# Minibinder substitutions against small ribosomal subunit protein uS9

The target was small ribosomal subunit protein uS9.

Target sequence: MKPLVQTTGRRKSAIARVRFRAGEGKITVNGRTVEDYFPNDTHRMILTEPLRVAEAADRYDIDATMDGGGPTGQAGAMRLGIARGLAELDPEDRAALKQAGFLTRDARAKESKKYGLKKARKAPQYSKR

Starting binder: SREALLRPMEHLFDRSEDLQEVSSPAERRDFLERLERVAGGDATEENIELARSAFNRIADKALAAAAGDPEKRRRVYQLQRVLERVLENFQ

This is the structural model for those sequences.
Amino acid sequence: MKPLVQTTGRRKSAIARVRFRAGEGKITVNGRTVEDYFPNDTHRMILTEPLRVAEAADRYDIDATMDGGGPTGQAGAMRLGIARGLAELDPEDRAALKQAGFLTRDARAKESKKYGLKKARKAPQYSKR
Amino acid sequence: SREALLRPMEHLFDRSEDLQEVSSPAERRDFLERLERVAGGDATEENIELARSAFNRIADKALAAAAGDPEKRRRVYQLQRVLERVLENFQ
């Protein structure tokens, strides 16, 4: 059976290639059941979060090929791949998935440097009204 | 089951505001009935083409209405792609 869509998710050094097919909610990872591949309940809850937001837990069969990283990074990579696939299949779900934070590549908060503004000092007069 | 293979297309079709804007309830019902006939054991080449044609009559109107709107055009093309993948399961 050919996939409806295929997406990629990344987290740390982990890469998930995720394929969606019509089905009833079966999830497999590297040819194994999701319970076998991710025995830790926390990882399974993480990777299935986008399916709950889209109310799609029983609409698709999903298979993923995992490459690199450890289990936590792989669960995050798979979550991103699943969220991207749901958004591609149904654009009406994209806003909810984005608002929930599932479409970002980097879940870790990171302080942005202030750009360009050399407010230190100088200054001459930049202003016009 | 064979009907389960249609559920993603039926779900996505029913949610598409782009297609609803250009189609009547009768046109939408006609497509869904033809699609279900394909899964119900009538997956002949003729019935598959009738389902495809019913969808494409609606999609062509949506693409015409989407002139100058690349995001809307992309959404309609994505639905066409999903339909083809679903129909391939019966060929």

All structures and outcomes described here were predicted computationally, and none was measured in an experiment.

## Pro8→Phe, His11→Phe and Ser16→Ala

Together, Pro8→Phe, His11→Phe and Ser16→Ala were predicted to stabilize the complex greatly, and this variant became the current lead. In binder helix 1, Pro8 had rested against target Leu4, Ala22 and Tyr60, and the larger Phe8 also reached Arg59 and Leu89. Phe11 stayed against target Arg59 but lost the histidine's hydrogen bond to Asp90. In the following loop, Ala16 grazed target Glu92, whereas serine had made no lasting contact. This variant alone could not show which substitution mattered.

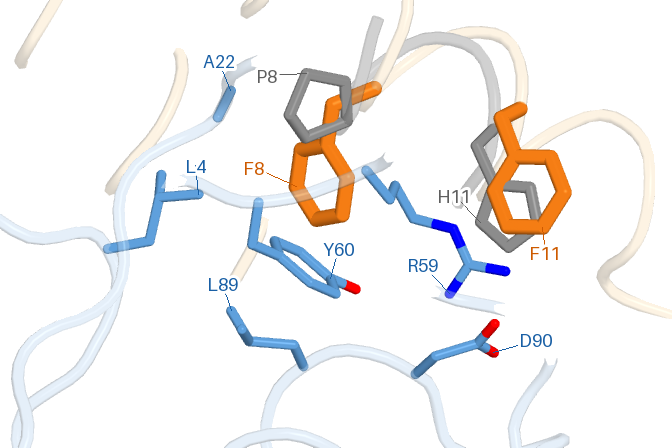
Pro8→Phe and His11→Phe, with old side chains in gray, new ones in orange, and target Leu4, Ala22, Arg59, Tyr60, Leu89 and Asp90 in blue. These views use one predicted model apiece and draw its polar contacts as dashes; the text counts only contacts that most of the models share.

## Glu17→His

Computed binding fell sharply with Glu17→His. Glu17, in binder helix 2, had sat near the like charge of target Glu92, so replacing it might have relieved repulsion. Instead, the binder could no longer be placed reliably, which that contact did not explain.

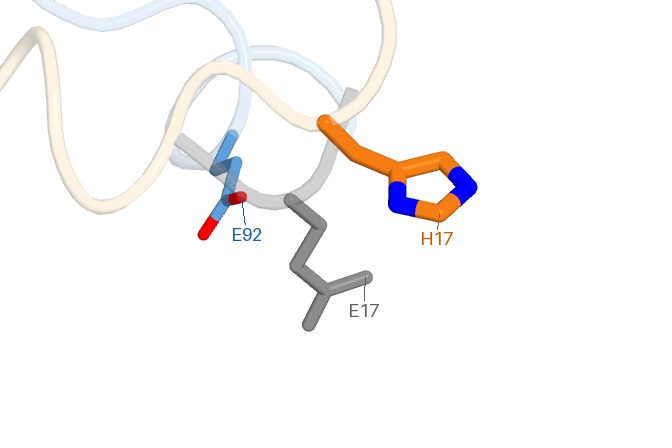
Glu17→His beside target Glu92.

## Ala16→Ser

The reversion Ala16→Ser underperformed the current lead by a wide margin in silico, leaving the binding mode uncertain. Alanine therefore mattered in this background, although it only brushed target Glu92. It may have favored a suitable conformation of the binder's loop.

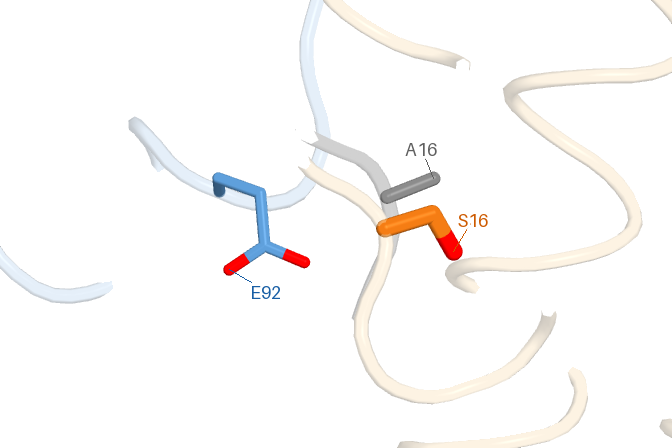
Ala16→Ser overlaid on the earlier pose, with target Glu92.

## Arg2→Gln, Ala4→Asp and Phe8→Asp

Combining Arg2→Gln, Ala4→Asp and Phe8→Asp in helix 1 was predicted to destabilize the complex severely. Binder Arg2 had lain against target Met1, Ala4 against target Ala22, and Phe8 on the largely hydrophobic patch around target Tyr60. No dependable arrangement emerged. Burying carboxylates there was plausibly costly, but the individual effects were not separated.

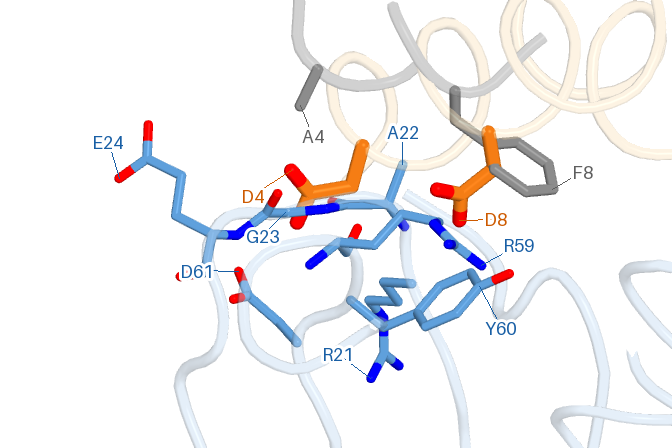
Phe8→Asp and Ala4→Asp overlaid on the earlier pose, near target Ala22, Glu24, Arg59 and Tyr60.

## Phe8→Val alongside Phe11

With Phe8→Val, computed binding dropped steeply, and the binder's position became uncertain. Valine is hydrophobic but much shorter than phenylalanine. In this background, with Phe11 one helical turn away, it may have been unable to replace the ring's reach across target Leu4, Tyr60 and Leu89.

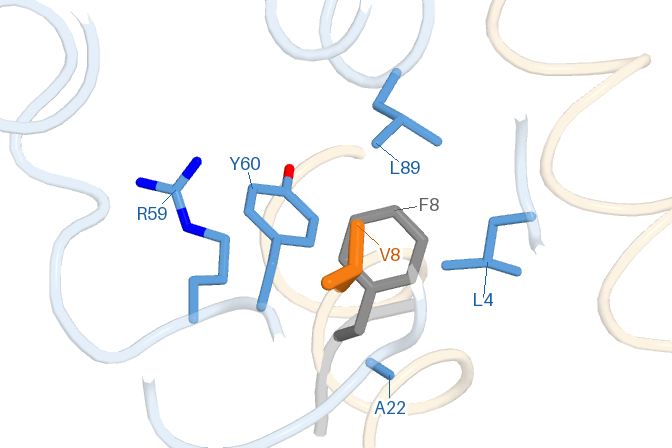
Phe8→Val overlaid on the earlier pose, with target Leu4, Ala22, Arg59, Tyr60 and Leu89.

## Arg75→Leu

Arg75→Leu, in binder helix 5, heavily underperformed in silico. Arginine had leaned on target Pro91, a nonpolar contact that leucine might seem to suit, yet no reliable complex was obtained. The arginine's length or charge may have mattered.

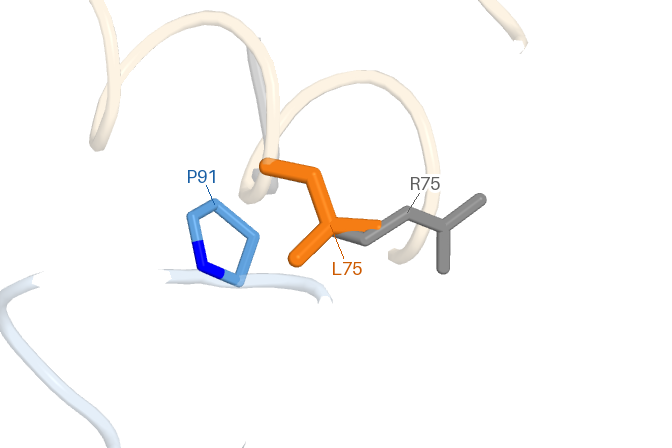
Arg75→Leu overlaid on the earlier pose, with target Pro91.

## Arg75→Ile

Arg75→Ile was predicted to be strongly destabilizing for the complex and also left the docking unresolved. With both branched side chains faring poorly, hydrophobicity alone appeared insufficient opposite target Pro91.

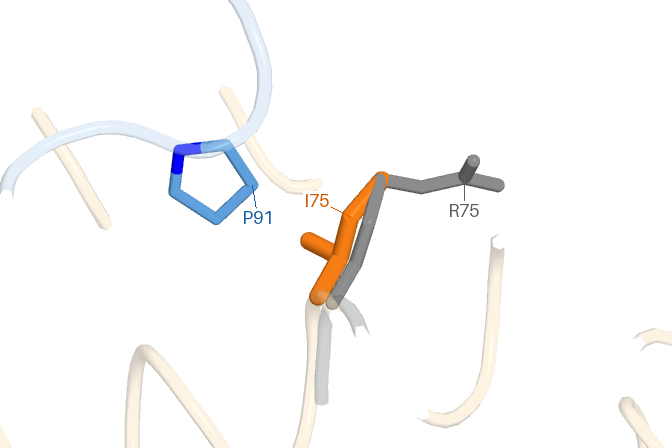
Arg75→Ile overlaid on the earlier pose, with target Pro91.

## Asn89→Ser

The helix 5 substitution Asn89→Ser sent computed binding far down. Binder Asn89 had touched target Met1 and Lys2 and hydrogen-bonded to the Lys2 backbone. Serine may have been too short to hold the target's N-terminus, though the variant gave no trustworthy geometry to check.

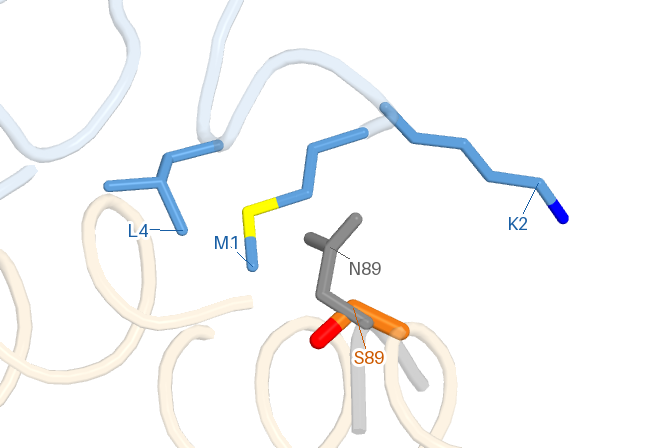
Asn89→Ser overlaid on the earlier pose, with target Met1, Lys2 and Leu4.

## Glu88→Ile

The variant carrying Glu88→Ile greatly underperformed the current lead in silico. Binder Glu88, in helix 5, had formed a salt bridge with target Lys2, which isoleucine cannot do. Losing that charge may explain why no well-defined complex was found.

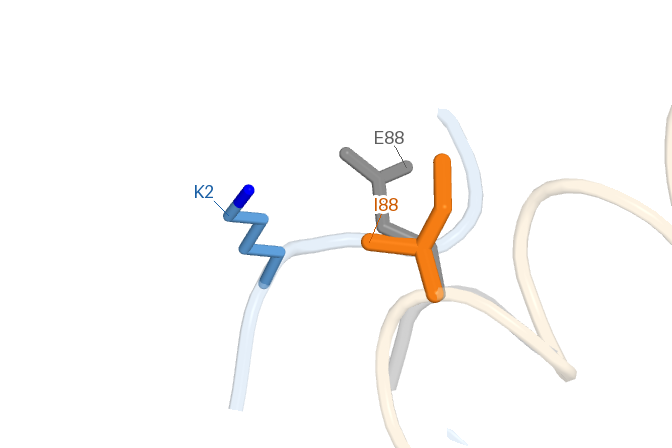
Glu88→Ile overlaid on the earlier pose, with target Lys2.

## Phe11→His

Computed binding went up with the reversion Phe11→His, so the current lead now carried Phe8, His11 and Ala16. His11 kept the packing against target Arg59 and added a hydrogen bond to it, suggesting that a polar ring suited this charged neighbor. Meanwhile, binder Phe8 lost contact with target Ala22, and binder Arg15 stopped packing against target Asp90. Phe11 had evidently not been needed for the first variant's gain.

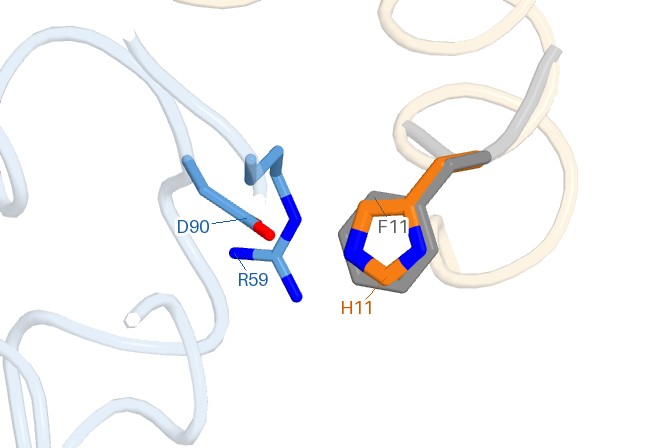
Phe11→His with target Arg59 and Asp90.

## Gln78→Lys

Gln78→Lys, in helix 5, was predicted to destabilize the complex. Glutamine had hydrogen-bonded to the backbone of target Ala87 and Glu88. Lysine kept the contact with target Pro91 but traded those bonds for a salt bridge to target Glu88, while approaching the positive target Arg94. Salt bridges also appeared from binder Arg81 to target Glu88 and from binder Glu88 to target Lys2. The new pairs apparently did not offset the repulsion and lost backbone bonds.

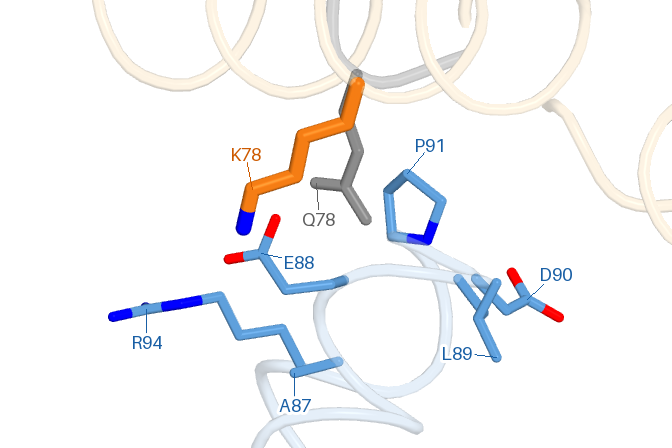
Gln78→Lys with target Ala87, Glu88, Pro91 and Arg94.

## Arg7→His, Arg75→Thr and Arg85→Met

Introducing Arg7→His, Arg75→Thr and Arg85→Met together lowered computed binding substantially. In helix 1, His7 lost the arginine's salt bridge to target Glu24. In helix 5, Thr75 still met target Pro91, but Met85 only skimmed target Pro3 and Leu4, where arginine had packed against Leu4 and hydrogen-bonded to its backbone. Binder Glu88 gained a salt bridge to target Lys2. The lost polar contacts were plausible causes, but no substitution could be singled out.

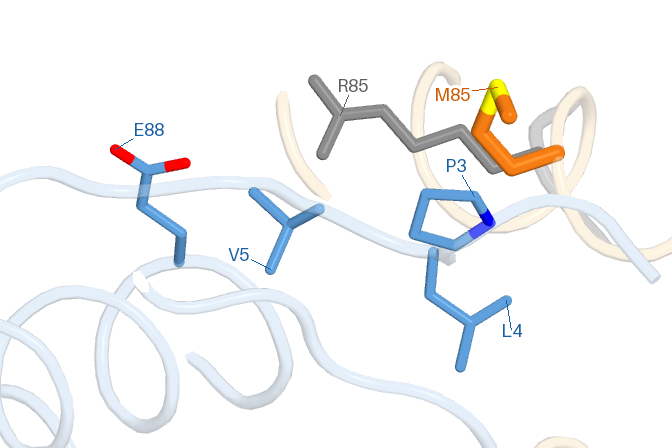
Arg85→Met with target Pro3, Leu4, Val5 and Glu88.

## Phe8→Val alongside His11

In the His11 background, Phe8→Val outperformed the current lead in silico and replaced it. Val8 kept target Arg59 and Tyr60, gave up Leu4 and Leu89, and picked up Ala22, while binder Leu12 now covered target Leu89. The same substitution had fared very poorly beside Phe11, so its effect depended on position 11. Perhaps the His11 hydrogen bond steadied helix 1 enough for a smaller side chain to settle in.

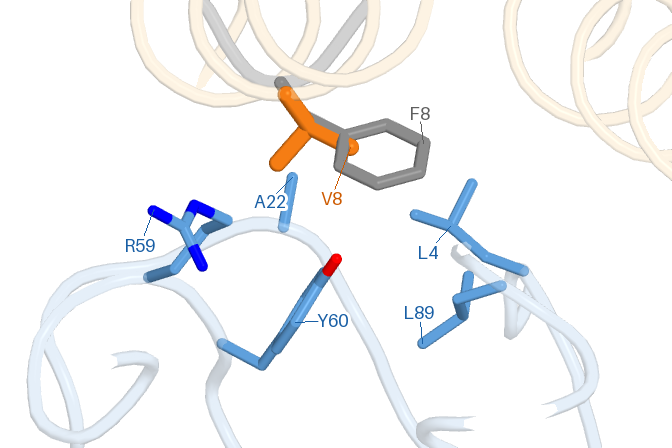
Phe8→Val with target Leu4, Ala22, Arg59, Tyr60 and Leu89.

## Arg7→Val, Arg85→Asn and Asn89→Tyr

The combination of Arg7→Val, Arg85→Asn and Asn89→Tyr was predicted to destabilize the complex greatly, with no credible placement of the binder. It replaced the side chains that had paired with target Glu24, covered target Leu4 and bonded to the target Lys2 backbone, respectively. Any of these changes could have contributed.

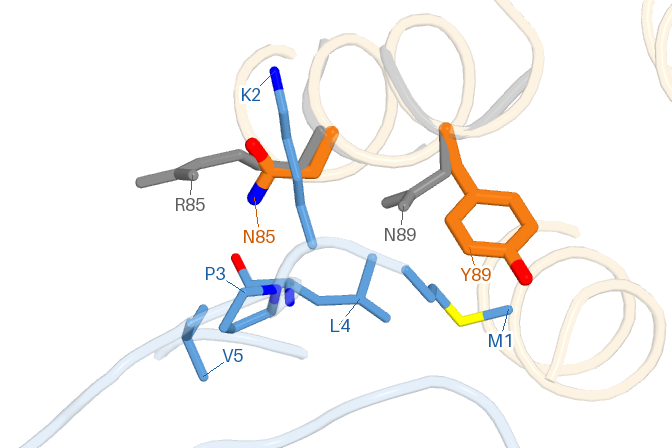
Asn89→Tyr and Arg85→Asn overlaid on the earlier pose, with target Met1 through Val5.

## Leu5→Val

Leu5→Val left computed binding essentially unchanged and was not carried forward. Both side chains reached target Met1 and Ala22 from helix 1, although binder Ala4 lost contact with target Gly23. Either aliphatic residue seemed adequate here.

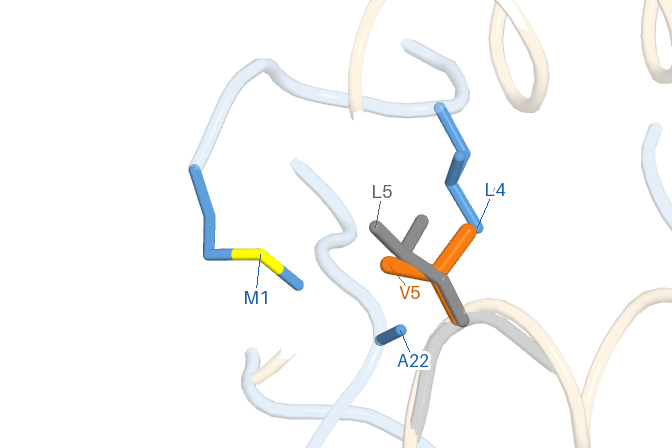
Leu5→Val with target Met1, Leu4 and Ala22.

## Leu5→Met, Ala16→Gln and Gln78→Asp

A variant with Leu5→Met, Ala16→Gln and Gln78→Asp underperformed badly in silico. Met5 retained target Met1 and Ala22, while Gln16 lost the light touch on target Glu92. Asp78 gave up the backbone hydrogen bonds and target Pro91, and placed a negative charge near target Glu88. Hydrogen bonds from binder His11 to target Arg59 and binder Glu17 to target Glu92 also disappeared. These changes probably outweighed new salt bridges from binder Arg81 and Glu88, though each substitution's share remained unknown.

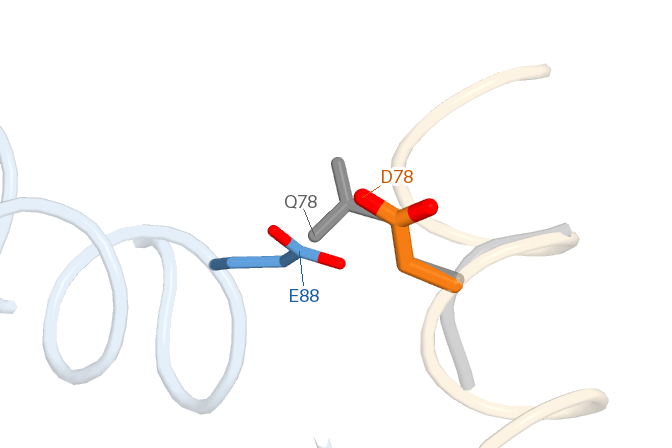
Gln78→Asp beside target Glu88, with the old binder overlaid on the new pose.

## Gln78→Glu

After Gln78→Glu, computed binding went down sharply, and the binding mode was unresolved. Glutamate resembles glutamine in shape but cannot donate hydrogen bonds to the backbone carbonyls of target Ala87 and Glu88. Its charge was probably also unwelcome near the target's acidic Glu88 and Asp90.

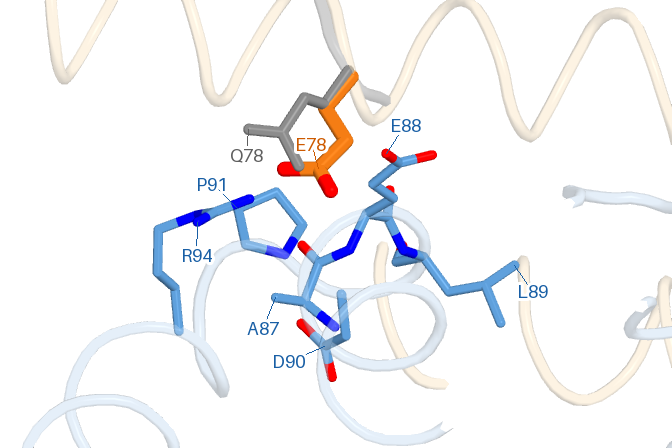
Gln78→Glu overlaid on the earlier pose, with target Ala87, Glu88, Asp90 and Pro91.

## The design with Pro8→Val and Ser16→Ala

The best design overall differed from the start only by Pro8→Val and Ser16→Ala. It far outperformed the starting binder in silico, and its interface was predicted with confidence.

Final binder: SREALLRVMEHLFDRAEDLQEVSSPAERRDFLERLERVAGGDATEENIELARSAFNRIADKALAAAAGDPEKRRRVYQLQRVLERVLENFQ

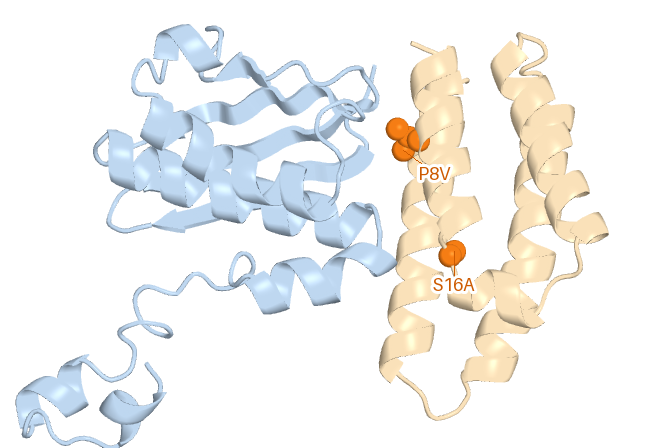
The final complex, with the target in pale blue, the binder in pale orange, and Val8 and Ala16 as orange spheres.

## What the predictions favored

On binder helix 1, the predictions favored nonpolar side chains at positions 4, 5, 8 and 12, facing target Met1, Ala22, Tyr60 and Leu89. Positions 8 and 11 were best chosen together, with valine and histidine the preferred pair among those tried. Around them, binder Arg7 paired with target Glu24, and binder Arg15 with target Asp90 and Asp93. Alanine was preferred to serine at position 16, and glutamate to histidine at 17, for reasons the contacts left unclear.

On helix 5, the predictions favored neutral amides at positions 78 and 89 that bonded to the target backbone, arginine at 75 against target Pro91, and glutamate at 88. Binder Arg85 covered target Leu4 but was never varied alone. Changes to avoid, by these predictions, were either charge at position 78, serine at 89, the branched hydrophobic residues tried at 75 and 88 and, less certainly, acidic residues at 4 and 8.